Q: The target is the ATP-dependent protease subunit HslV from Aliarcobacter butzleri.

Target sequence: MFDATTILAYKGKNKAVIGGDGQVTFGNTVLKGNATKIRTLYKDQILAGFAGSTADAFNLFDMFEGHLEACKGDLLKSVIAFSKEWRKDKVLRRLEAMMIVLNKEKIFILSGNGDVVEPEDGAIASIGSGGNFAISAARALAKHSSLDEEELVKESLMIAGELCIYTNQNIKILKLED

Starting minibinder: SFYEQFGLTEEEFAQFIETLYNIRRRHAEEFKKLPPEERLNAFLDYVEEETGGFPNLLEYFRRAAQ

Predicted starting complex, target first:
């Protein structure tokens, strides 16, 4: 009934970028693209992406932005406070959902079990059904190509869509701007 | 790591990814006209023609296309 989503985040030398390729369907009808699965938060200083249902995305993005406001934009403090709230909520902690949040310095991967994880290399994170293909492509392109950050994320998600039947190529990209 | 299952180094896998990237850009209009279920095999055919390589990886994805 609901579609799968792939989210890929990349913190490059010059930019922080997130991309998504999910869509929401009901039966054979596409209800919504991936516009609600990635978002800028806190006056365009934080990028966020969500893998899970669209309704859960709205709730969790709003909740996380509340923590960003309370913590004055301190990403680590916000992530810790948010993860505590997410884990304590009996309904929310059962969600099969994940989030990526990042600024120009750090990437965090969050889930309802209260885990807060930084990517192994500090630079590339992916969640969702095509995530293994997307992150593998991104690592290869980051090391072996001259693509800029936005092109790298876009091309990695395109490749994941070509190799994985659960992703599509309706890709949206967001970046942190000066 | 995914590519190690197929006996590939990271550099060899990067070559595969670059090949897919170039094929997609070169043949975009052709792929748009193909039924979705035929697109993966068409990609794999081009990879085989252009490189002559990646036999285990190509076989993996051809099985997935069935």
């Amino acid at each position: 009934m609901f579609d799968a989503t792939t989210i890929l985040a990349y913190k490059g030398k010059n930019k922080a970028v997130i991309g998504g390729d999910g869509q929401v369907t009901f039966g054979n009808t596409v209800l919504k693209g991936n516009a609600t699965k990635i978002r800028t938060l806190y006056k365009d200083q934080i990028l966020a992406g969500f893998a899970g249902s669209t309704a859960d995305a709205f709730n969790l993005f709003d909740m996380f932005e509340g923590h960003l406001e309370a913590c004055k934009g301190d990403l680590l403090k916000s992530v810790i406070a948010f993860s505590k709230e997410w884990r304590k909520d009996k309904v929310l902690r059962r969600l099969e959902a994940m989030m990526i949040v990042l600024n120009k310095e750090k990437i965090f991967i969050l889930s309802g079990n209260g885990d807060v994880v930084e990517p192994e290399d500090g630079a590339i994170a992916s969640i969702g059904s095509g995530g293994n293909f997307a992150i593998s492509a991104a690592r290869a392109l980051a090391k072996h190509s001259s693509l800029d950050e936005e092109e790298l994320v876009k091309e990695s998600l395109m490749i994941a869509g070509e190799l994985c039947i659960y992703t599509n190529q309706n890709i949206k990209i967001l970046k942190l701007e000066d | 790591s995914f590519y190690e299952q197929f006996g590939l180094t990271e550099e060899e896998f990067a070559q595969f990814i670059e090949t897919l990237y170039n094929i997609r850009r070169r043949h975009a209009e052709e792929f748009k006209k193909l039924p979705p279920e035929e697109r993966l095999n068409a990609f794999l055919d081009y990879v085989e023609e252009e490189t002559g390589g990646f036999p285990n990886l190509l076989e993996y994805f051809r099985r997935a296309a069935q």

A: All structures and binding outcomes here are computed predictions, not experimental measurements.

Q: The first round puts serine in place of the binder's Phe2, which rests against target Phe133. Is the binder improved?

A: It appears not; predicted binding worsens, so the starting design remains the reference, the best so far. No reliable pose emerges, but serine probably covers the target's ring poorly.

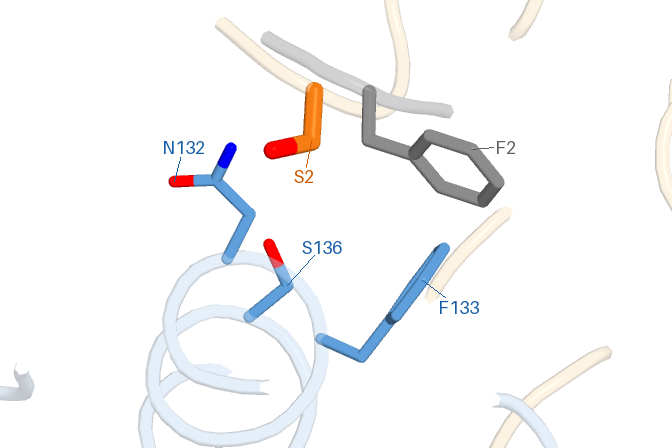
Serine in place of Phe2, with the old side chain gray, the new one orange, and target Asn132, Phe133 and Ser136 blue. Only one of the repeated predictions is pictured each time, with dashes for its possible hydrogen bonds; the discussion ignores those that don't recur across predictions.

Q: Ile17 touches target Ala137, Leu141 and Ile159, and Leu20 touches target Leu163. Does glutamine in place of Ile17, with phenylalanine in place of Leu20, improve or worsen binding?

A: The pair is predicted to worsen it and is dropped. The pose is uncertain, though burying polar glutamine among nonpolar residues may be costly.

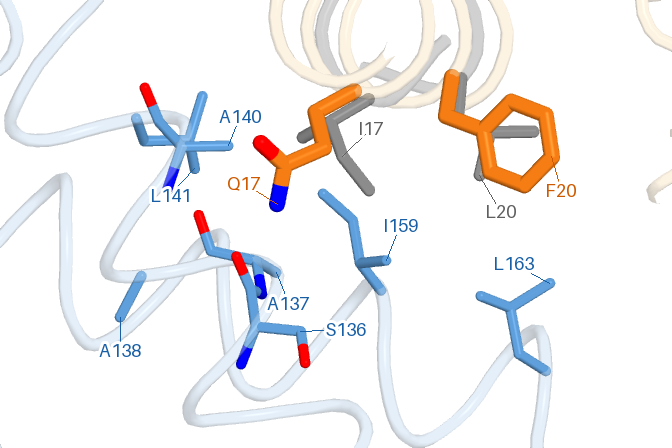
Glutamine in place of Ile17 and phenylalanine in place of Leu20, overlaid on the reference pose near target Ala137, Leu141, Ile159 and Leu163.

Q: Should phenylalanine in place of Leu20 alone, beside target Leu163, be considered a gain-of-binding variant?

A: No, predicted binding is about the same, and leucine stays. The ring also reaches target Ile159 and Glu162, while binder Arg24 loses its packing against Glu162. This points to glutamine as the previous round's problem.

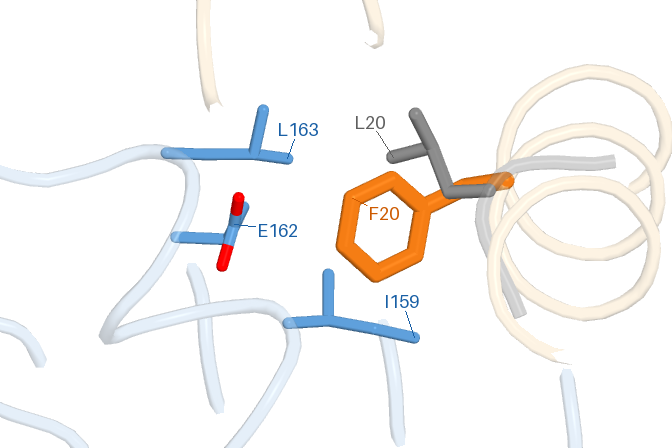
Phenylalanine in place of Leu20, with target Ile159, Glu162 and Leu163.

Q: Arg25 forms a salt bridge with target Glu155, and Phe43 lies against target Glu162. Is complex formation favoured or disfavoured by lysine in place of Arg25 plus leucine in place of Phe43?

A: Strongly favoured in the prediction, making this the reference. Both new residues keep those contacts. Binder Phe2 gains target Asn132 and binder Tyr21 gains target Leu141, while binder Glu10 and Ala14 lose target Lys143 and His144, respectively. These shifts hardly explain so large a gain, and neither change can take sole credit.

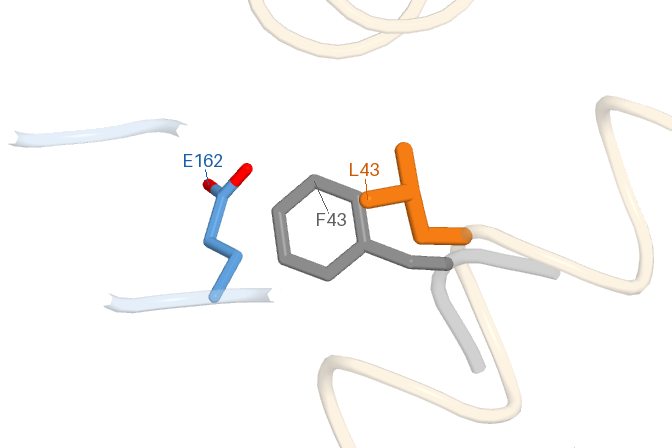
Leucine in place of Phe43, with target Glu162.

Q: Ala14 touches target Ala140, and Ile17 now meets target Ala137, Ala140 and Ile159. With leucine in place of Ala14 and glutamine in place of Ile17, is binding tightened or loosened?

A: Greatly loosened, by the look of the prediction, so neither is kept. The binder cannot be placed with confidence. Glutamine is again suspect, and leucine may crowd a spot that suits alanine.

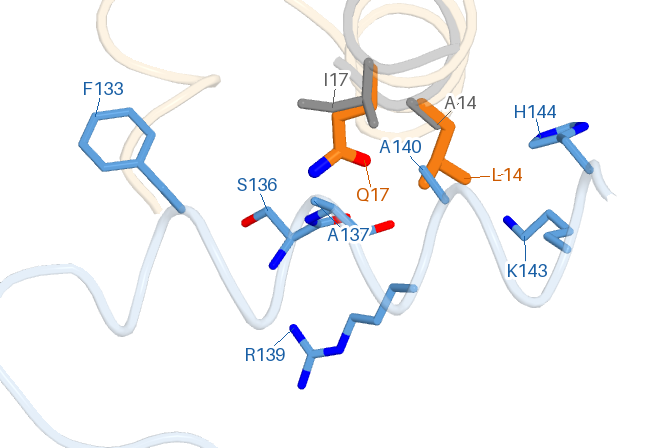
Leucine in place of Ala14 and glutamine in place of Ile17, overlaid on the reference pose near target Ala137, Ala140 and His144.

Q: Glu18 leans on target His144. Can I order leucine in place of Glu18 without worrying about losing binding?

A: Yes, binding is expected to improve, and this becomes the reference. Leucine meets the same histidine, while binder Phe2 loses target Asn132. A nonpolar side chain may suit the histidine ring better than a charged one.

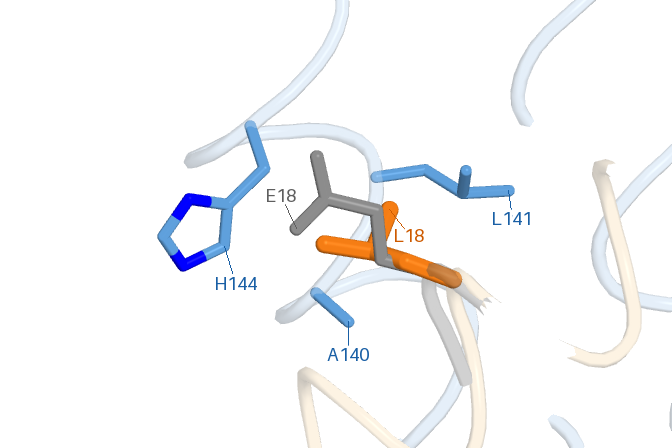
Leucine in place of Glu18, with target Ala140, Leu141 and His144.

Q: Ala14 and Leu18 touch target Ala140 and His144, respectively. Is the binder improved by isoleucine in place of Ala14 and glutamine in place of Leu18?

A: It appears not; predicted binding worsens sharply, and the reference stands. Both contacts persist, and isoleucine also reaches His144. Branched bulk at 14 or polarity at 18 could be responsible.

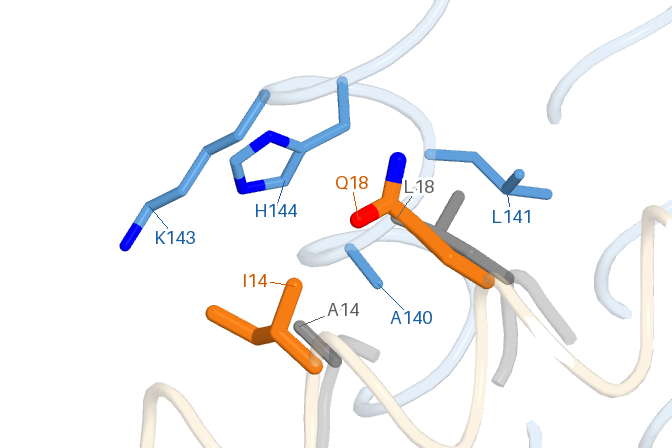
Isoleucine in place of Ala14 and glutamine in place of Leu18, near target Ala140 and His144.

Q: Glu37, in the binder's third helix, has no lasting contact with the target. Can you tell me whether lysine in place of Glu37 improves or worsens binding?

A: It improves predicted binding and joins the reference. Lysine has no steady contact here either, but binder Arg39 now packs and forms a salt bridge with target Glu162, and hydrogen-bonds to target Gln169. Reversing the charge may free Arg39 or ease the approach to this acidic patch.

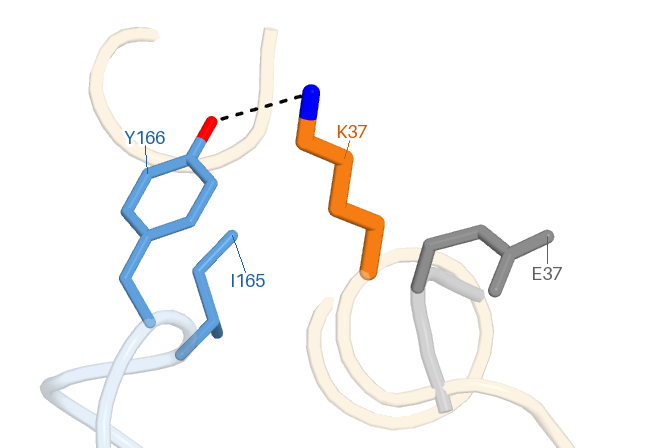
Lysine in place of Glu37, with target Ile165 and Tyr166.

Q: Phe13 sits against target Ser136. Should methionine in place of Phe13 count as a gain-of-binding variant?

A: No, it is neutral in the prediction, and phenylalanine stays. Methionine only grazes Ser136, suggesting that close packing here matters little.

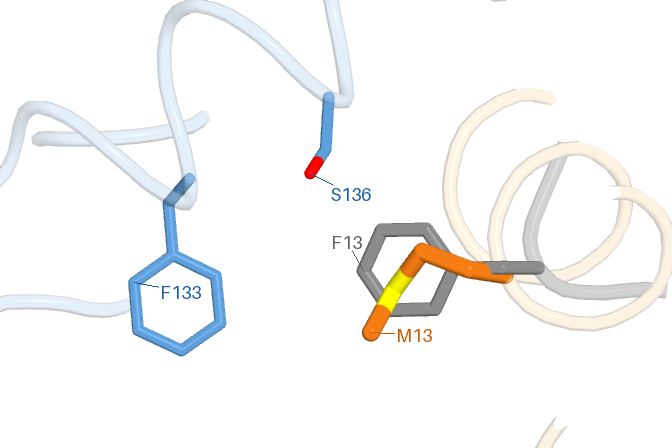
Methionine in place of Phe13, with target Phe133 and Ser136.

Q: Phe61, in the fourth helix, contacts target Phe133 and Leu163. Is complex formation favoured or disfavoured by leucine in place of Phe61?

A: Favoured, as modelled, and the change is carried forward. Leucine keeps both contacts, binder Phe13 gains target Phe133, and binder Phe16 and Leu40 gain target Leu163. The smaller side chain may let its neighbours settle closer.

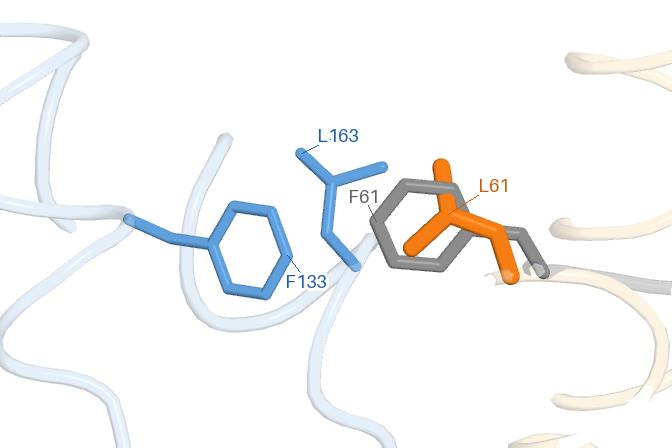
Leucine in place of Phe61, with target Phe133 and Leu163.

Q: Leu40 now touches target Leu163 and Ile165. With isoleucine in place of Leu40, is binding tightened or loosened?

A: Loosened, the prediction suggests, so leucine stays. Isoleucine holds Leu163 but misses Ile165, and binder Lys37 loses the contact it now has with Ile165 in the reference. Branching near the backbone probably fits less well.

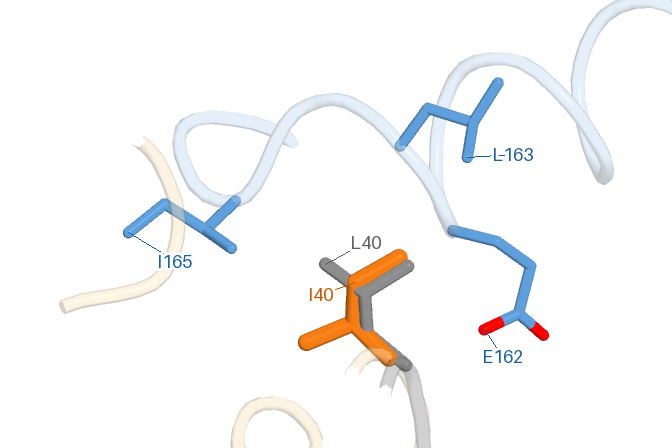
Isoleucine in place of Leu40, with target Glu162, Leu163 and Ile165.

Q: Phe2 currently covers target Asn132 and Phe133, and Leu43 meets target Glu162. Can I order serine in place of Phe2 with histidine in place of Leu43 without losing binding?

A: No, predicted binding drops steeply, and neither is kept. The contacts survive, with added hydrogen bonds from serine to target Ser136 and from histidine to Glu162. However, binder Arg39 loses its packing and salt bridge with Glu162, and binder Lys37 loses target Ile165. The new bonds seemingly cannot compensate. Serine alone is unfavourable in the first round, so histidine's share is unclear.

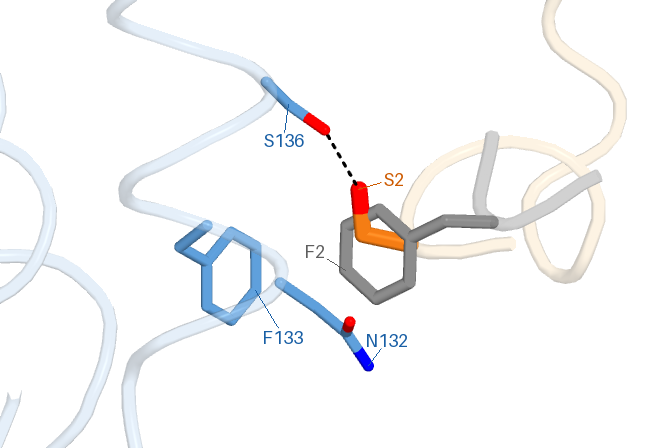
Serine in place of Phe2, with target Asn132, Phe133 and Ser136.

Q: Ile17 touches target Ala137, Ala140 and Ile159, and Tyr21 touches target Leu141, Leu147 and Glu155. Is the binder improved by phenylalanine in place of Ile17 and tryptophan in place of Tyr21?

A: It appears so; predicted binding improves, and this becomes the reference. Phenylalanine spans target Phe133, Ser136, Ala137, Ile159 and Leu163. Tryptophan lies against target Leu141, Ser145 and Leu147 and hydrogen-bonds to Glu155. Binder Phe13 and Phe16 lose target Phe133 and Leu163, respectively, and binder Lys25 loses its salt bridge. Fuller packing between the target's helices probably outweighs that, though the two changes cannot be separated.

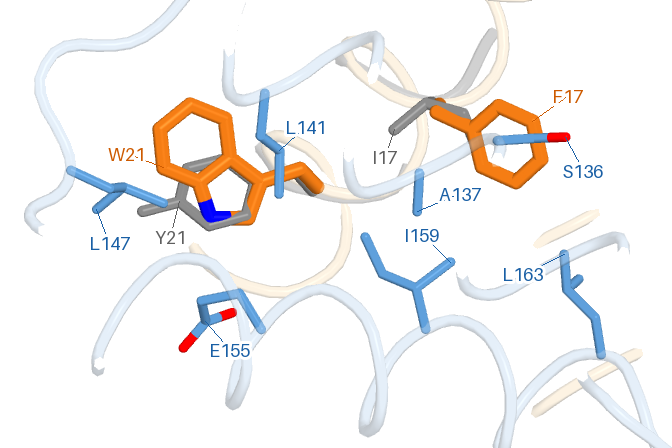
Phenylalanine in place of Ile17 and tryptophan in place of Tyr21, near target Ala137, Leu141, Leu147, Glu155 and Ile159.

Q: Does methionine in place of Phe2, which still covers target Asn132 and Phe133, improve or worsen binding?

A: Neither; the prediction looks neutral, and the reference stands. Methionine keeps both contacts, and binder Trp21 adds packing against target Glu155. A sizeable nonpolar side chain seems sufficient, aromatic or not.

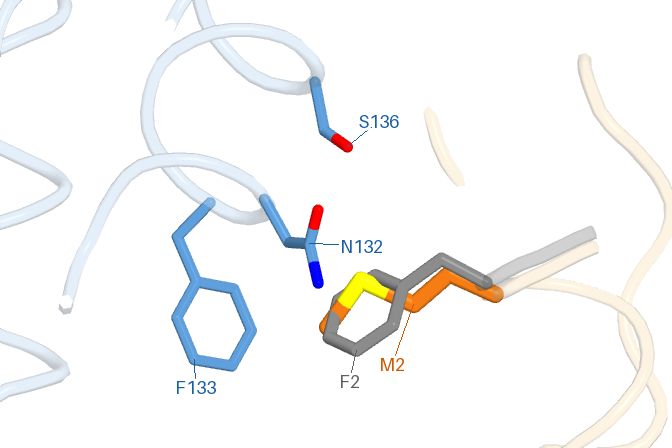
Methionine in place of Phe2, with target Asn132, Phe133 and Ser136.

Q: Leu61 rests on target Phe133 and Leu163. Should tryptophan in place of Leu61 be considered a gain-of-binding variant?

A: No, a large loss of binding is predicted, so leucine stays. Tryptophan keeps both contacts and adds a hydrogen bond to the backbone of Leu163, so contacts alone do not explain the loss. Crowding is plausible, since leucine also beats phenylalanine here.

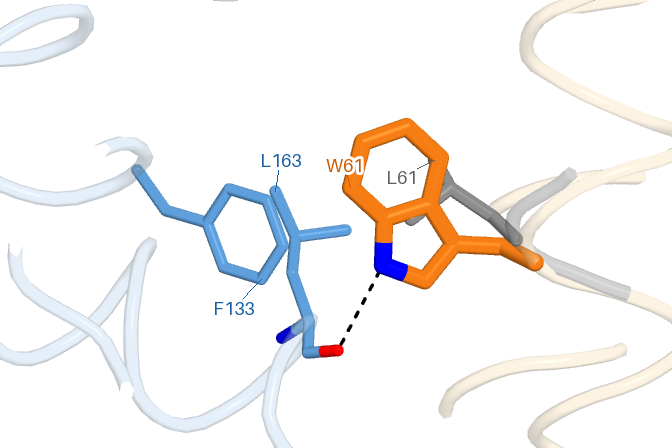
Tryptophan in place of Leu61, with target Phe133 and Leu163.

Q: Which design is best overall?

A: The one carrying Phe17, Leu18, Trp21, Lys25, Lys37, Leu43 and Leu61. It is predicted to bind far better than the start, with a confidently modelled interface.

Final sequence: SFYEQFGLTEEEFAQFFLTLWNIRKRHAEEFKKLPPKERLNALLDYVEEETGGFPNLLEYLRRAAQ

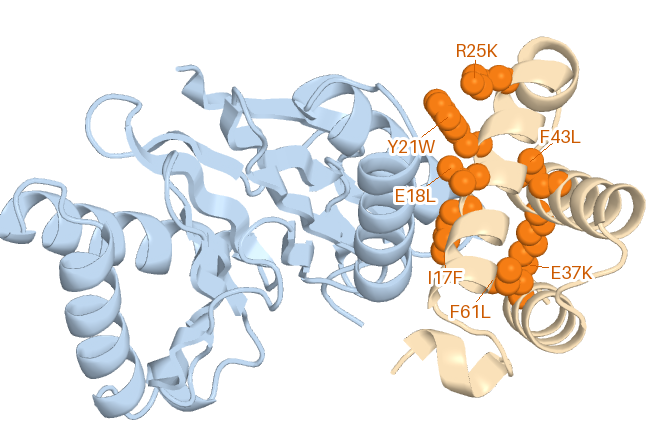
The final complex, with the target pale blue, the binder pale orange and side chains that differ from the start as orange spheres.

Q: What does this target want from a binder?

A: The predictions favour a nonpolar face on the binder's second helix: Phe17 and Trp21 together across target Ala137, Leu141 and Ile159, and Leu18 against target His144. Around target Phe133 and Leu163, they favour leucine at binder positions 40 and 61, and phenylalanine or methionine at 2. Positions 13 and 20 each tolerate another large nonpolar residue.

At the acidic edge, binder Arg24 pairs with target Glu155 and Glu162, and binder Arg39 with Glu162, though neither arginine is varied. Lysine is favoured over glutamate at 37, and Lys25 with Leu43 is favoured as a pair.

The predictions argue against serine at 2, isoleucine at 40, large rings at 61 and probably glutamine at 17. Bulk at 14, glutamine at 18 and histidine at 43 are suspect only from combined changes. Extra contacts or hydrogen bonds do not by themselves mean better predicted binding.